# Side-chain recognition between a minibinder and a phospholipase D-like domain

The target is a phospholipase D-like domain-containing protein from Anaeromyxobacter sp., possibly represented here by a single domain. Its binding site comprises a helix, neighbouring strands and loops, and the C-terminal tail. The binder is a helical protein of 94 residues.

Target sequence: MSGLHVVEWFRDGPLPHIAPDPALVLAGTRGLSMFVEHIAATGQGGHLAIACAFADARVEGELAALKELPHSRIEVSVVTSSVDDAAATARLFRVHAWRGLDVRALRGMHAKIYAFVGDCGAGACLIGSHNLTPGGARHNSEAGVLFIGSRSAPAREIAHACCEYVFELGARATLVHDNLTCTEDVTS

Starting binder: SARRELAEIAGIARGNSLKEFARRLRERNPRFAEVFRSMDEEELEALERLAYKLKYYARKLKIADDEEAVLRELEEFLEEDEAEVFERLERAMR

Predicted structure:
């Protein structure tokens, strides 16, 4: 299996350049920034799908690479565990002009999954312990796996499966924020 | 196919996918207004879940080598009530 590597648990920073380029990367505390930096580097529009139990609006700095994403070509879908966490997430993301931003709350949801499926075949996901909080982004000892779909078809398939799972959760969740709400009635 | 077309419409809808999806369907065929009015609360909830899922699959279909395989995957992804609503939309699209 090409590109499968294990890195030291306590290492942070950019994706390691172990030859050949790894498709699976153990990520420590900086896993969130590694994920966002990677998907920004693809330059692709697509779907950014997130299931994350807890969020805090004060982590904008740790997610600075979000500014590099092609916002008008990206739909963002987020599921959190509570209305309060959904509101905090909406504050984090609404500062950018996404093609769509849909933030939902699902009681009892405790996953921490970050997934991207690109319009031109990019795919990546982070699965681990990282919440959208100061603890999860900068202070805690965290662990996760970053799957890099450009380096492995199985890794790309996992990124798609993670997106699917987030959409499955969101389908049962309460809508809290939508940045482009159509006001026309469905005519039920 | 009608299913691919329905997913495509959901994919180009912006923002809240249910209201935009419904508006775009009514633009495509005015009979969709009557279809939506005939739905009870449970069917409208299934429609919302369907529209939400279709946005994801629209992008997946866009990059697919084998569209039929992706459409089969979508059908496995849908709950029974969502699939029934999808079939109603498919019939109305024809």
């Amino acid at each position: 299996m090409s590109g499968l590597h294990v890195v030291e648990w306590f290492r942070d920073g950019p994706l390691p350049h172990i030859a050949p380029d790894p498709a699976l990367v153990l990520a420590g505390t900086r896993g969130l920034s590694m994920f966002v930096e990677h998907i920004a580097a693809t330059g692709q529009g697509g779907h950014l799908a997130i299931a994350c139990a807890f969020a805090d609006a004060r982590v904008e700095g740790e997610l600075a690479a979000l500014k590099e994403l092609p916002h008008s070509r990206i739909e963002v879908s987020v599921v959190t565990s509570s209305v309060d966490d959904a509101a905090a997430t909406a504050r984090l993301f609404r500062v950018h002009a996404w093609r769509g931003l849909d933030v939902r709350a699902l009681r009892g949801m405790h996953a921490k999954i970050y997934a991207f499926v690109g319009d031109c075949g990019a795919g990546a996901c982070l699965i681990g312990s990282h919440n959208l909080t100061p603890g999860g982004a900068r202070h805690n000892s965290e662990a996760g796996v970053l799957f890099i779909g450009s380096r492995s078809a199985p890794a790309r398939e996992i990124a798609h499966a993670c997106c699917e799972y987030v959409f499955e959760l969101g389908a049962r969740a309460t809508l809290v924020h939508d940045n482009l709400t159509c006001t026309e009635d469905v005519t039920s | 196919s009608a299913r691919r077309e329905l997913a495509e419409i959901a994919g180009i809808a912006r923002g809240n996918s249910l209201k935009e999806f419904a508006r775009r369907l009514r633009e495509r065929n005015p009979r969709f207004a009557e279809v939506f009015r005939s739905m009870d609360e449970e069917e409208l909830e299934a429609l919302e879940r369907l529209a939400y899922k279709l946005k994801y699959y629209a992008r997946k279909l866009k990059i697919a080598d084998d569209e039929e395989a992706v459409l089969r995957e979508l059908e496995e992804f849908l709950e029974e009530d969502e699939a029934e609503v999808f079939e109603r939309l498919e019939r109305a699209m024809r």

All structures and effects described here are computed predictions, and none has been checked by experiment. Every mutation is in the binder, and each mutant is built on and compared with the best design so far, called the incumbent.

1. Tyr56Asp alters a residue of binder helix 4 that hydrogen-bonds to target His160 and lies against Cys163, Glu164 and Phe167. Predicted binding is greatly reduced, and no reliable complex emerges. Aspartate probably fails to cover this patch, while bringing negative charge close to target Glu164.

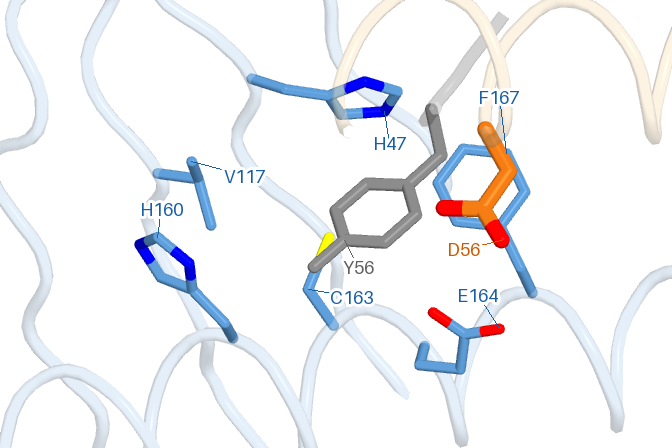
Tyr56Asp near target His160, Glu164 and Phe167, with the old side chain gray, the new one orange and target residues blue. Throughout, dashed lines are the polar contacts of just the one model drawn; some don't hold up in repeat predictions, and the text doesn't count them.

2. Ala33Val/Arg59Phe combines changes at an alanine with no persistent target contact and an arginine that touches target Gly46, hydrogen-bonds to His47 and pairs with Asp119. The mutant scores below the incumbent. Val33 makes no lasting contact either, while Phe59 rests on target Gly46 and Val117 to Asp119 without the polar bonds. Their loss is a plausible cause, although the two mutations are not separated.

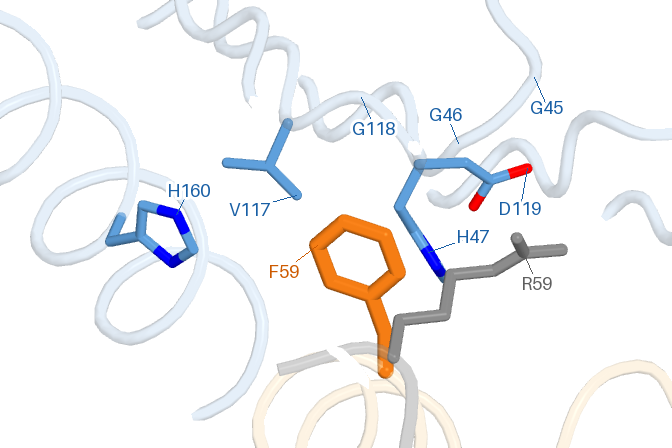
Arg59Phe beside target Gly46, His47, Val117 and Asp119.

3. Tyr56Trp replaces the tyrosine that spans target His160, Cys163, Glu164 and Phe167. Predicted binding is improved, and this mutant becomes the incumbent. The indole keeps these neighbours, reaches target Val117 and hydrogen-bonds to Glu164 instead of His160. Binder Arg59 also gains contacts with target Glu75 and Val117, while binder Glu79 loses its salt bridge to target Arg172. The larger ring seems to fill the site better while still supplying a hydrogen-bond donor.

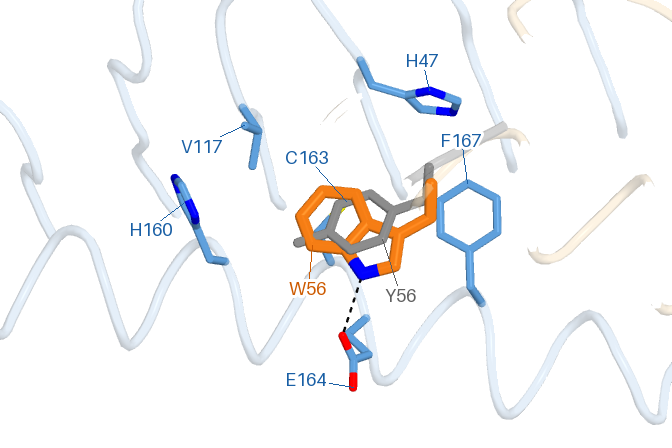
Tyr56Trp among target Val117, His160, Cys163, Glu164 and Phe167.

4. Ser17Asn changes a loop residue that only grazes target Asp178 and Leu180. Predicted affinity is higher, and the mutation is kept alongside Trp56. Asn17 settles against target Leu180, although binder Lys53 loses contact with target Ala171. The longer polar side chain probably bridges a gap that serine leaves open.

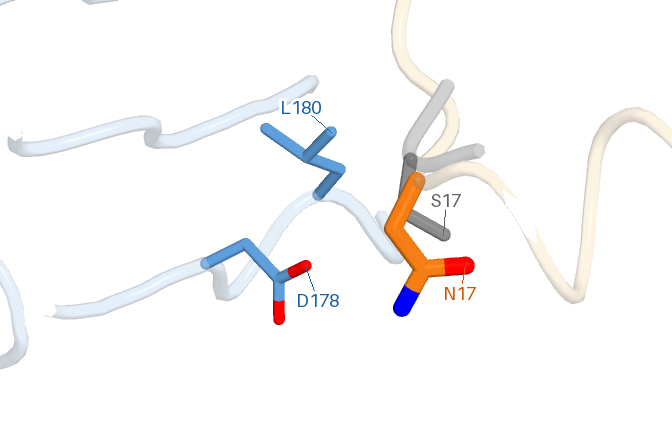
Ser17Asn beside target Asp178 and Leu180.

5. Tyr57Thr shortens a helix 4 side chain that lies against target Glu164 and hydrogen-bonds to it. This mutant scores below the incumbent. Thr57 has no stable contact with the target, and binder Phe77 loses touch with target Phe167. Threonine appears too short to reach the carboxylate, and the neighbouring packing may depend on the tyrosine ring.

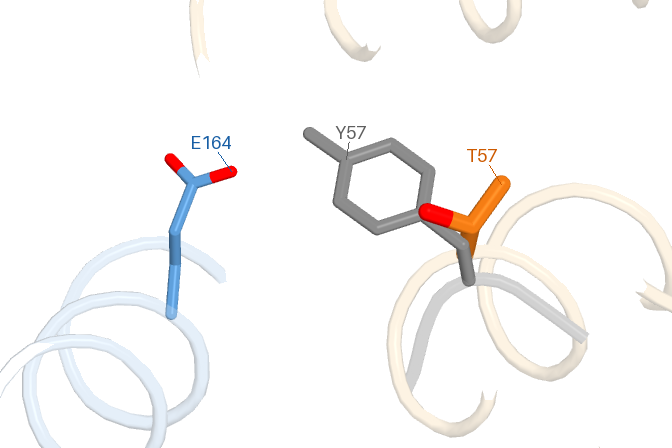
Tyr57Thr near target Glu164.

6. Tyr52Leu affects a helix 4 ring in contact with target Asp102, Arg104, Phe167, Gly170 and Ala171. Predicted affinity is much lower, and the binder cannot be placed with confidence. Hydrophobicity alone seems insufficient here. A flat ring can lie close to the backbone exposed at a glycine in a way that branched leucine probably cannot.

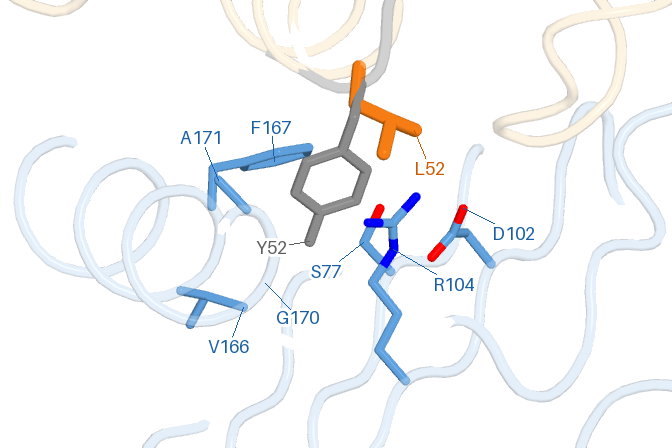
Tyr52Leu, overlaid on the earlier design's pose, with target Asp102, Arg104, Phe167, Gly170 and Ala171.

7. Lys55Tyr exchanges a helix 4 lysine that makes only glancing contact with target His47 and Glu75. The mutant scores far below the incumbent and has no dependable binding mode. Such light contacts do not readily explain the loss. A rigid ring may crowd the interface, or the positive charge near target Glu75 may matter.

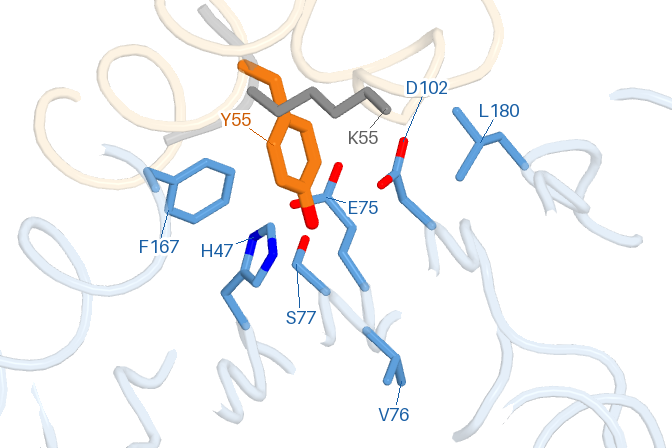
Lys55Tyr, overlaid on the earlier design's pose, near target His47, Glu75 and Ser77.

8. Ile12Ala/Arg14Lys changes a helix 1 isoleucine without consistent target contact and a loop arginine that brushes target Arg99. Predicted binding is improved, and both mutations pass into the incumbent. The Ala12 backbone hydrogen-bonds to target Arg99, while Lys14 only skims Glu75 and Arg99. Binder Arg49 and Lys53 regain contact with target Ala171. Smaller side chains may let the backbone approach more closely, but neither mutation can be credited alone.

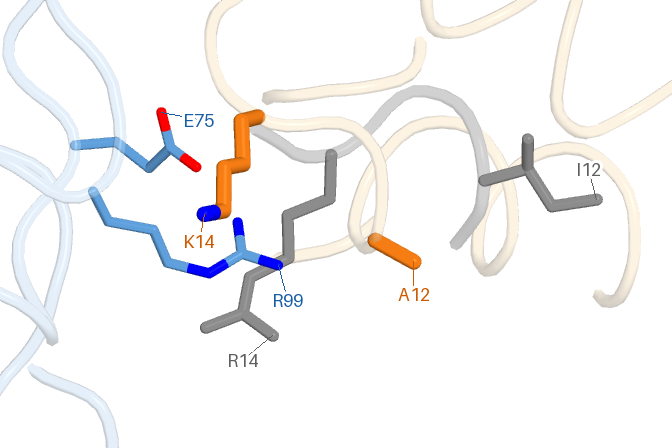
Ile12Ala/Arg14Lys near target Glu75 and Arg99, with the old binder overlaid on the new pose.

9. Arg49Met removes the charge from a helix 4 residue that rests on target Ala171. Predicted binding falls sharply, leaving the geometry of the complex uncertain. Methionine should be able to make a similar nonpolar contact, so the observed packing in the incumbent's model does not account for the result.

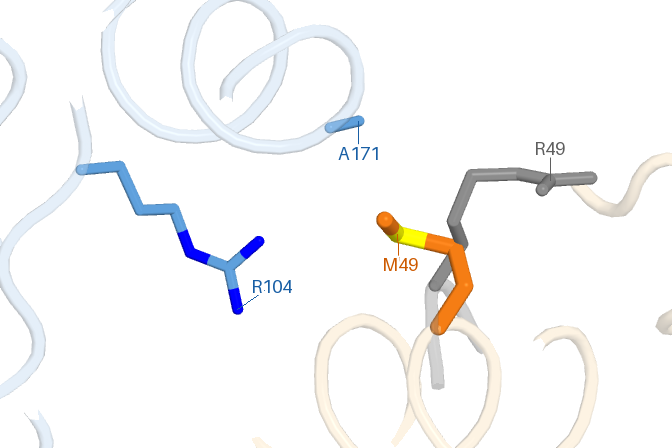
Arg49Met near target Arg104 and Ala171.

10. Asn16Arg lengthens a loop residue that hydrogen-bonds to target Ser77 and touches Asp102. Predicted affinity is much lower. Yet Arg16 keeps the hydrogen bond, forms a salt bridge with target Asp102 and reaches Phe167, while binder Lys55 loses contact with target His47. These contacts leave the drop unexplained, though burying a large charged group or straining the loop could outweigh them.

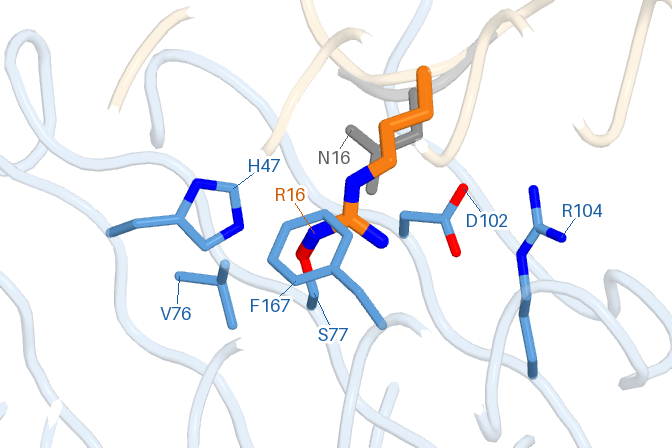
Asn16Arg among target Ser77, Asp102, Arg104 and Phe167.

11. Asn16Arg/Lys53Phe again replaces the asparagine that meets target Ser77 and Asp102, together with a lysine lying against target Ala171. The pair scores far below the incumbent, with no trustworthy placement on the target. Since Asn16Arg is very unfavorable by itself, little can be concluded about Phe53.

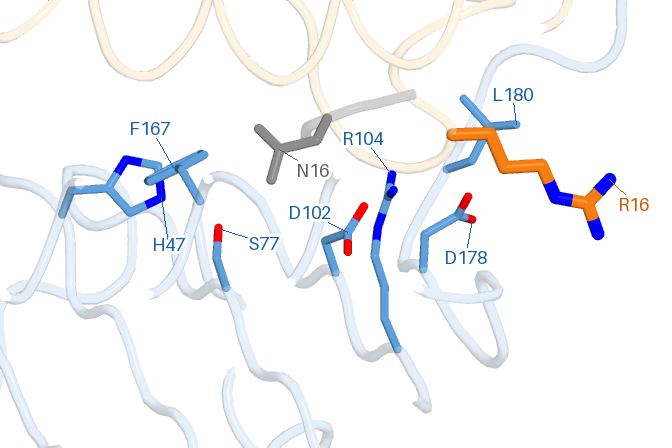
Asn16Arg from the double mutant, overlaid on the earlier design's pose, near target Ser77, Asp102 and Phe167.

12. Ala33Tyr enlarges a helix 3 residue at the fringe of target Thr187 and Ser188. Predicted binding is essentially unchanged, and the incumbent stays. Tyr33 leans on target Ser188, and binder Ile63 meets target Gly121. However, binder Arg26, Phe36 and Lys62 lose interactions with target Asp185, Thr187 and Asp119, respectively. The gains and losses may cancel.

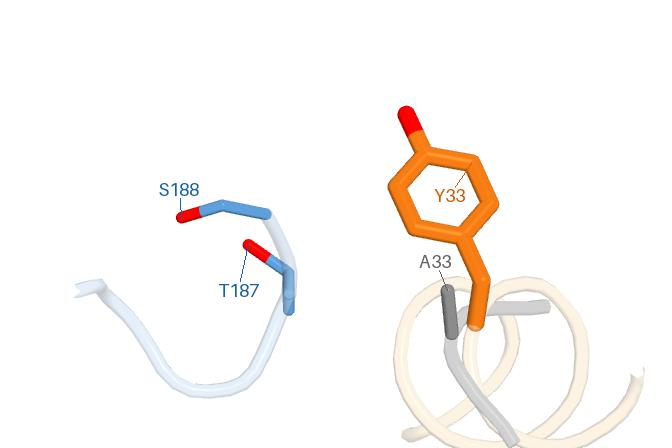
Ala33Tyr beside target Thr187 and Ser188.

13. Tyr52Glu puts an acid in place of the ring that covers target Arg104, Phe167, Gly170 and Ala171. Predicted binding is severely reduced, and no convincing complex forms in the model. Any attraction to target Arg104 apparently cannot make up for the missing ring. Together with the leucine result, this suggests a need for a broad aromatic face.

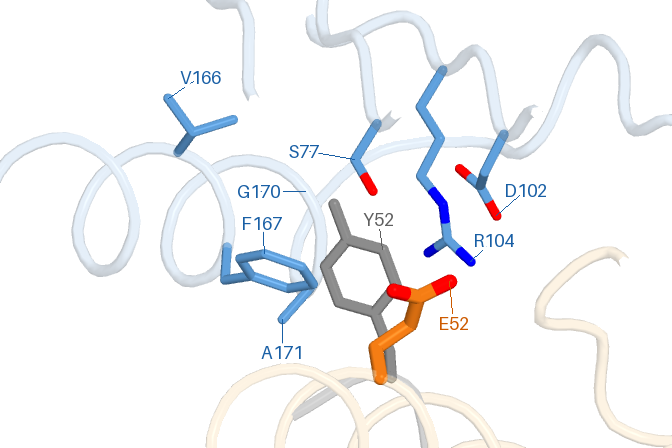
Tyr52Glu, overlaid on the earlier design's pose, with target Arg104, Phe167, Gly170 and Ala171.

14. Trp56Tyr restores the starting residue where the indole contacts target Val117, His160, Cys163 and Phe167 and hydrogen-bonds to Glu164. The mutant scores far below the incumbent. Tyrosine bonds to the backbone of target His160 but gives up Val117 and the hydrogen bond to Glu164. Binder Tyr57 also loses its packing against target Glu164, and binder Lys62 its salt bridge to target Asp119. Tryptophan is thus preferred in both backgrounds, probably for its wider coverage.

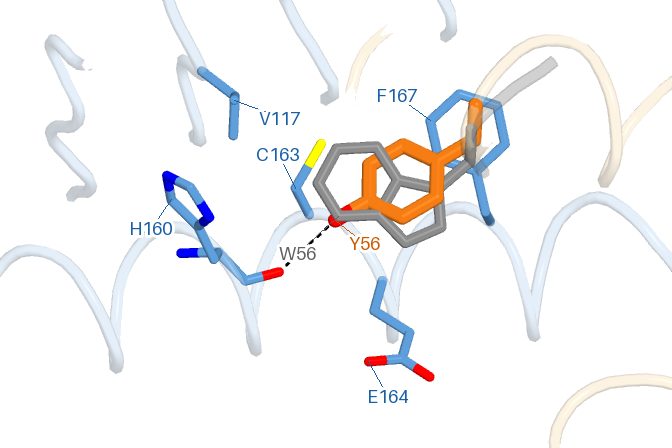
Trp56Tyr among target Val117, His160, Cys163, Glu164 and Phe167.

15. Leu47Gln/Phe77Leu alters a leucine in marginal contact with target Val186 and a helix 5 ring seated on target Glu164, Phe167 and Glu168. Predicted affinity is much lower, and the binder's position is poorly defined. Losing the ring may uncover the target helix, or glutamine may disturb the binder's own packing. The pair does not distinguish these possibilities.

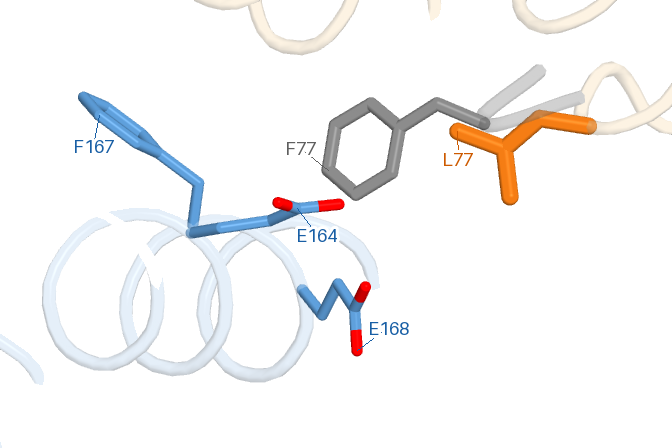
Phe77Leu near target Glu164, Phe167 and Glu168.

16. Arg23Gln neutralizes a helix 2 residue that runs along target Cys182 and Glu184. The mutant scores about level with the incumbent and is not adopted. Gln23 keeps only the Cys182 contact, while the backbone of binder Ala13 gains a hydrogen bond to target Arg99 and binder Lys55 packs against target Glu75. Positive charge appears dispensable at position 23.

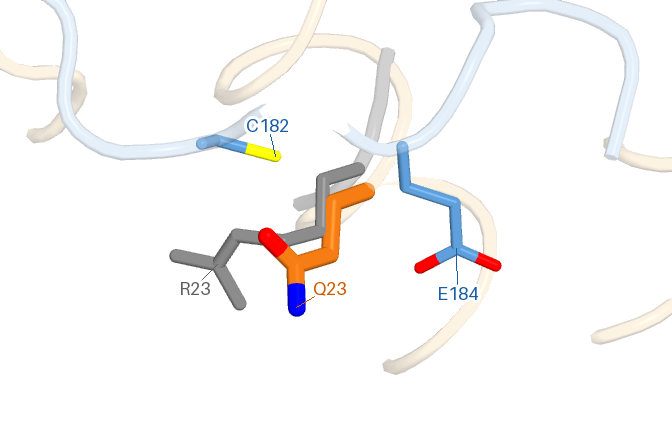
Arg23Gln beside target Cys182 and Glu184.

The best design is mutant 8, which carries Ile12Ala/Arg14Lys/Ser17Asn/Tyr56Trp. It scores far above the starting binder, and its interface is modelled with confidence.

Final binder: SARRELAEIAGAAKGNNLKEFARRLRERNPRFAEVFRSMDEEELEALERLAYKLKWYARKLKIADDEEAVLRELEEFLEEDEAEVFERLERAMR

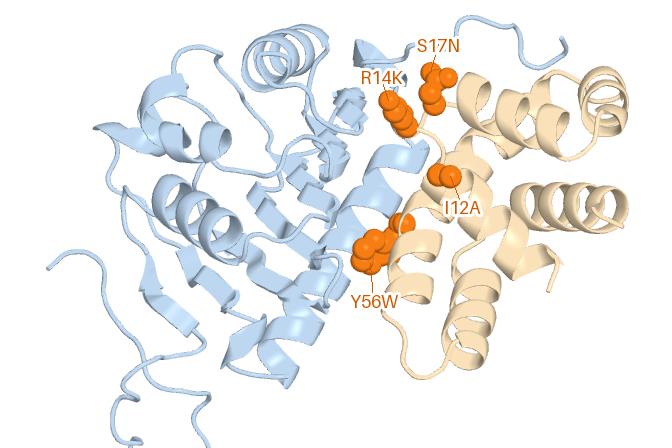
The final complex, with the target pale blue, the binder pale orange and side chains that differ from the start as orange spheres.

The predictions favor a binder that lays aromatic side chains along the target helix around Phe167. At binder position 56, tryptophan is preferred, reaching target Val117 and bonding to Glu164. Tyr52 covers target Gly170 and Ala171, and Tyr57 supplies another hydrogen bond to target Glu164. Phe77 completes this cluster, although its contribution is not isolated.

Around the rings, the models favor keeping binder Lys55 near target Glu75, Arg49 by target Ala171 and, less certainly, Arg59 paired with target Asp119. The binder's first loop does best with asparagines at 16 and 17, facing target Ser77 and Leu180, preceded by the Ala12/Lys14 pair near target Arg99. Binder Leu18, Arg26 and Phe36 hold the target's tail in the model but are not varied, while positions 23 and 33 tolerate glutamine and tyrosine without gain.

The changes predicted to weaken binding, and so best avoided, are smaller or acidic replacements for the central rings, tyrosine at 55, methionine at 49 and arginine at 16, even though the last adds a salt bridge.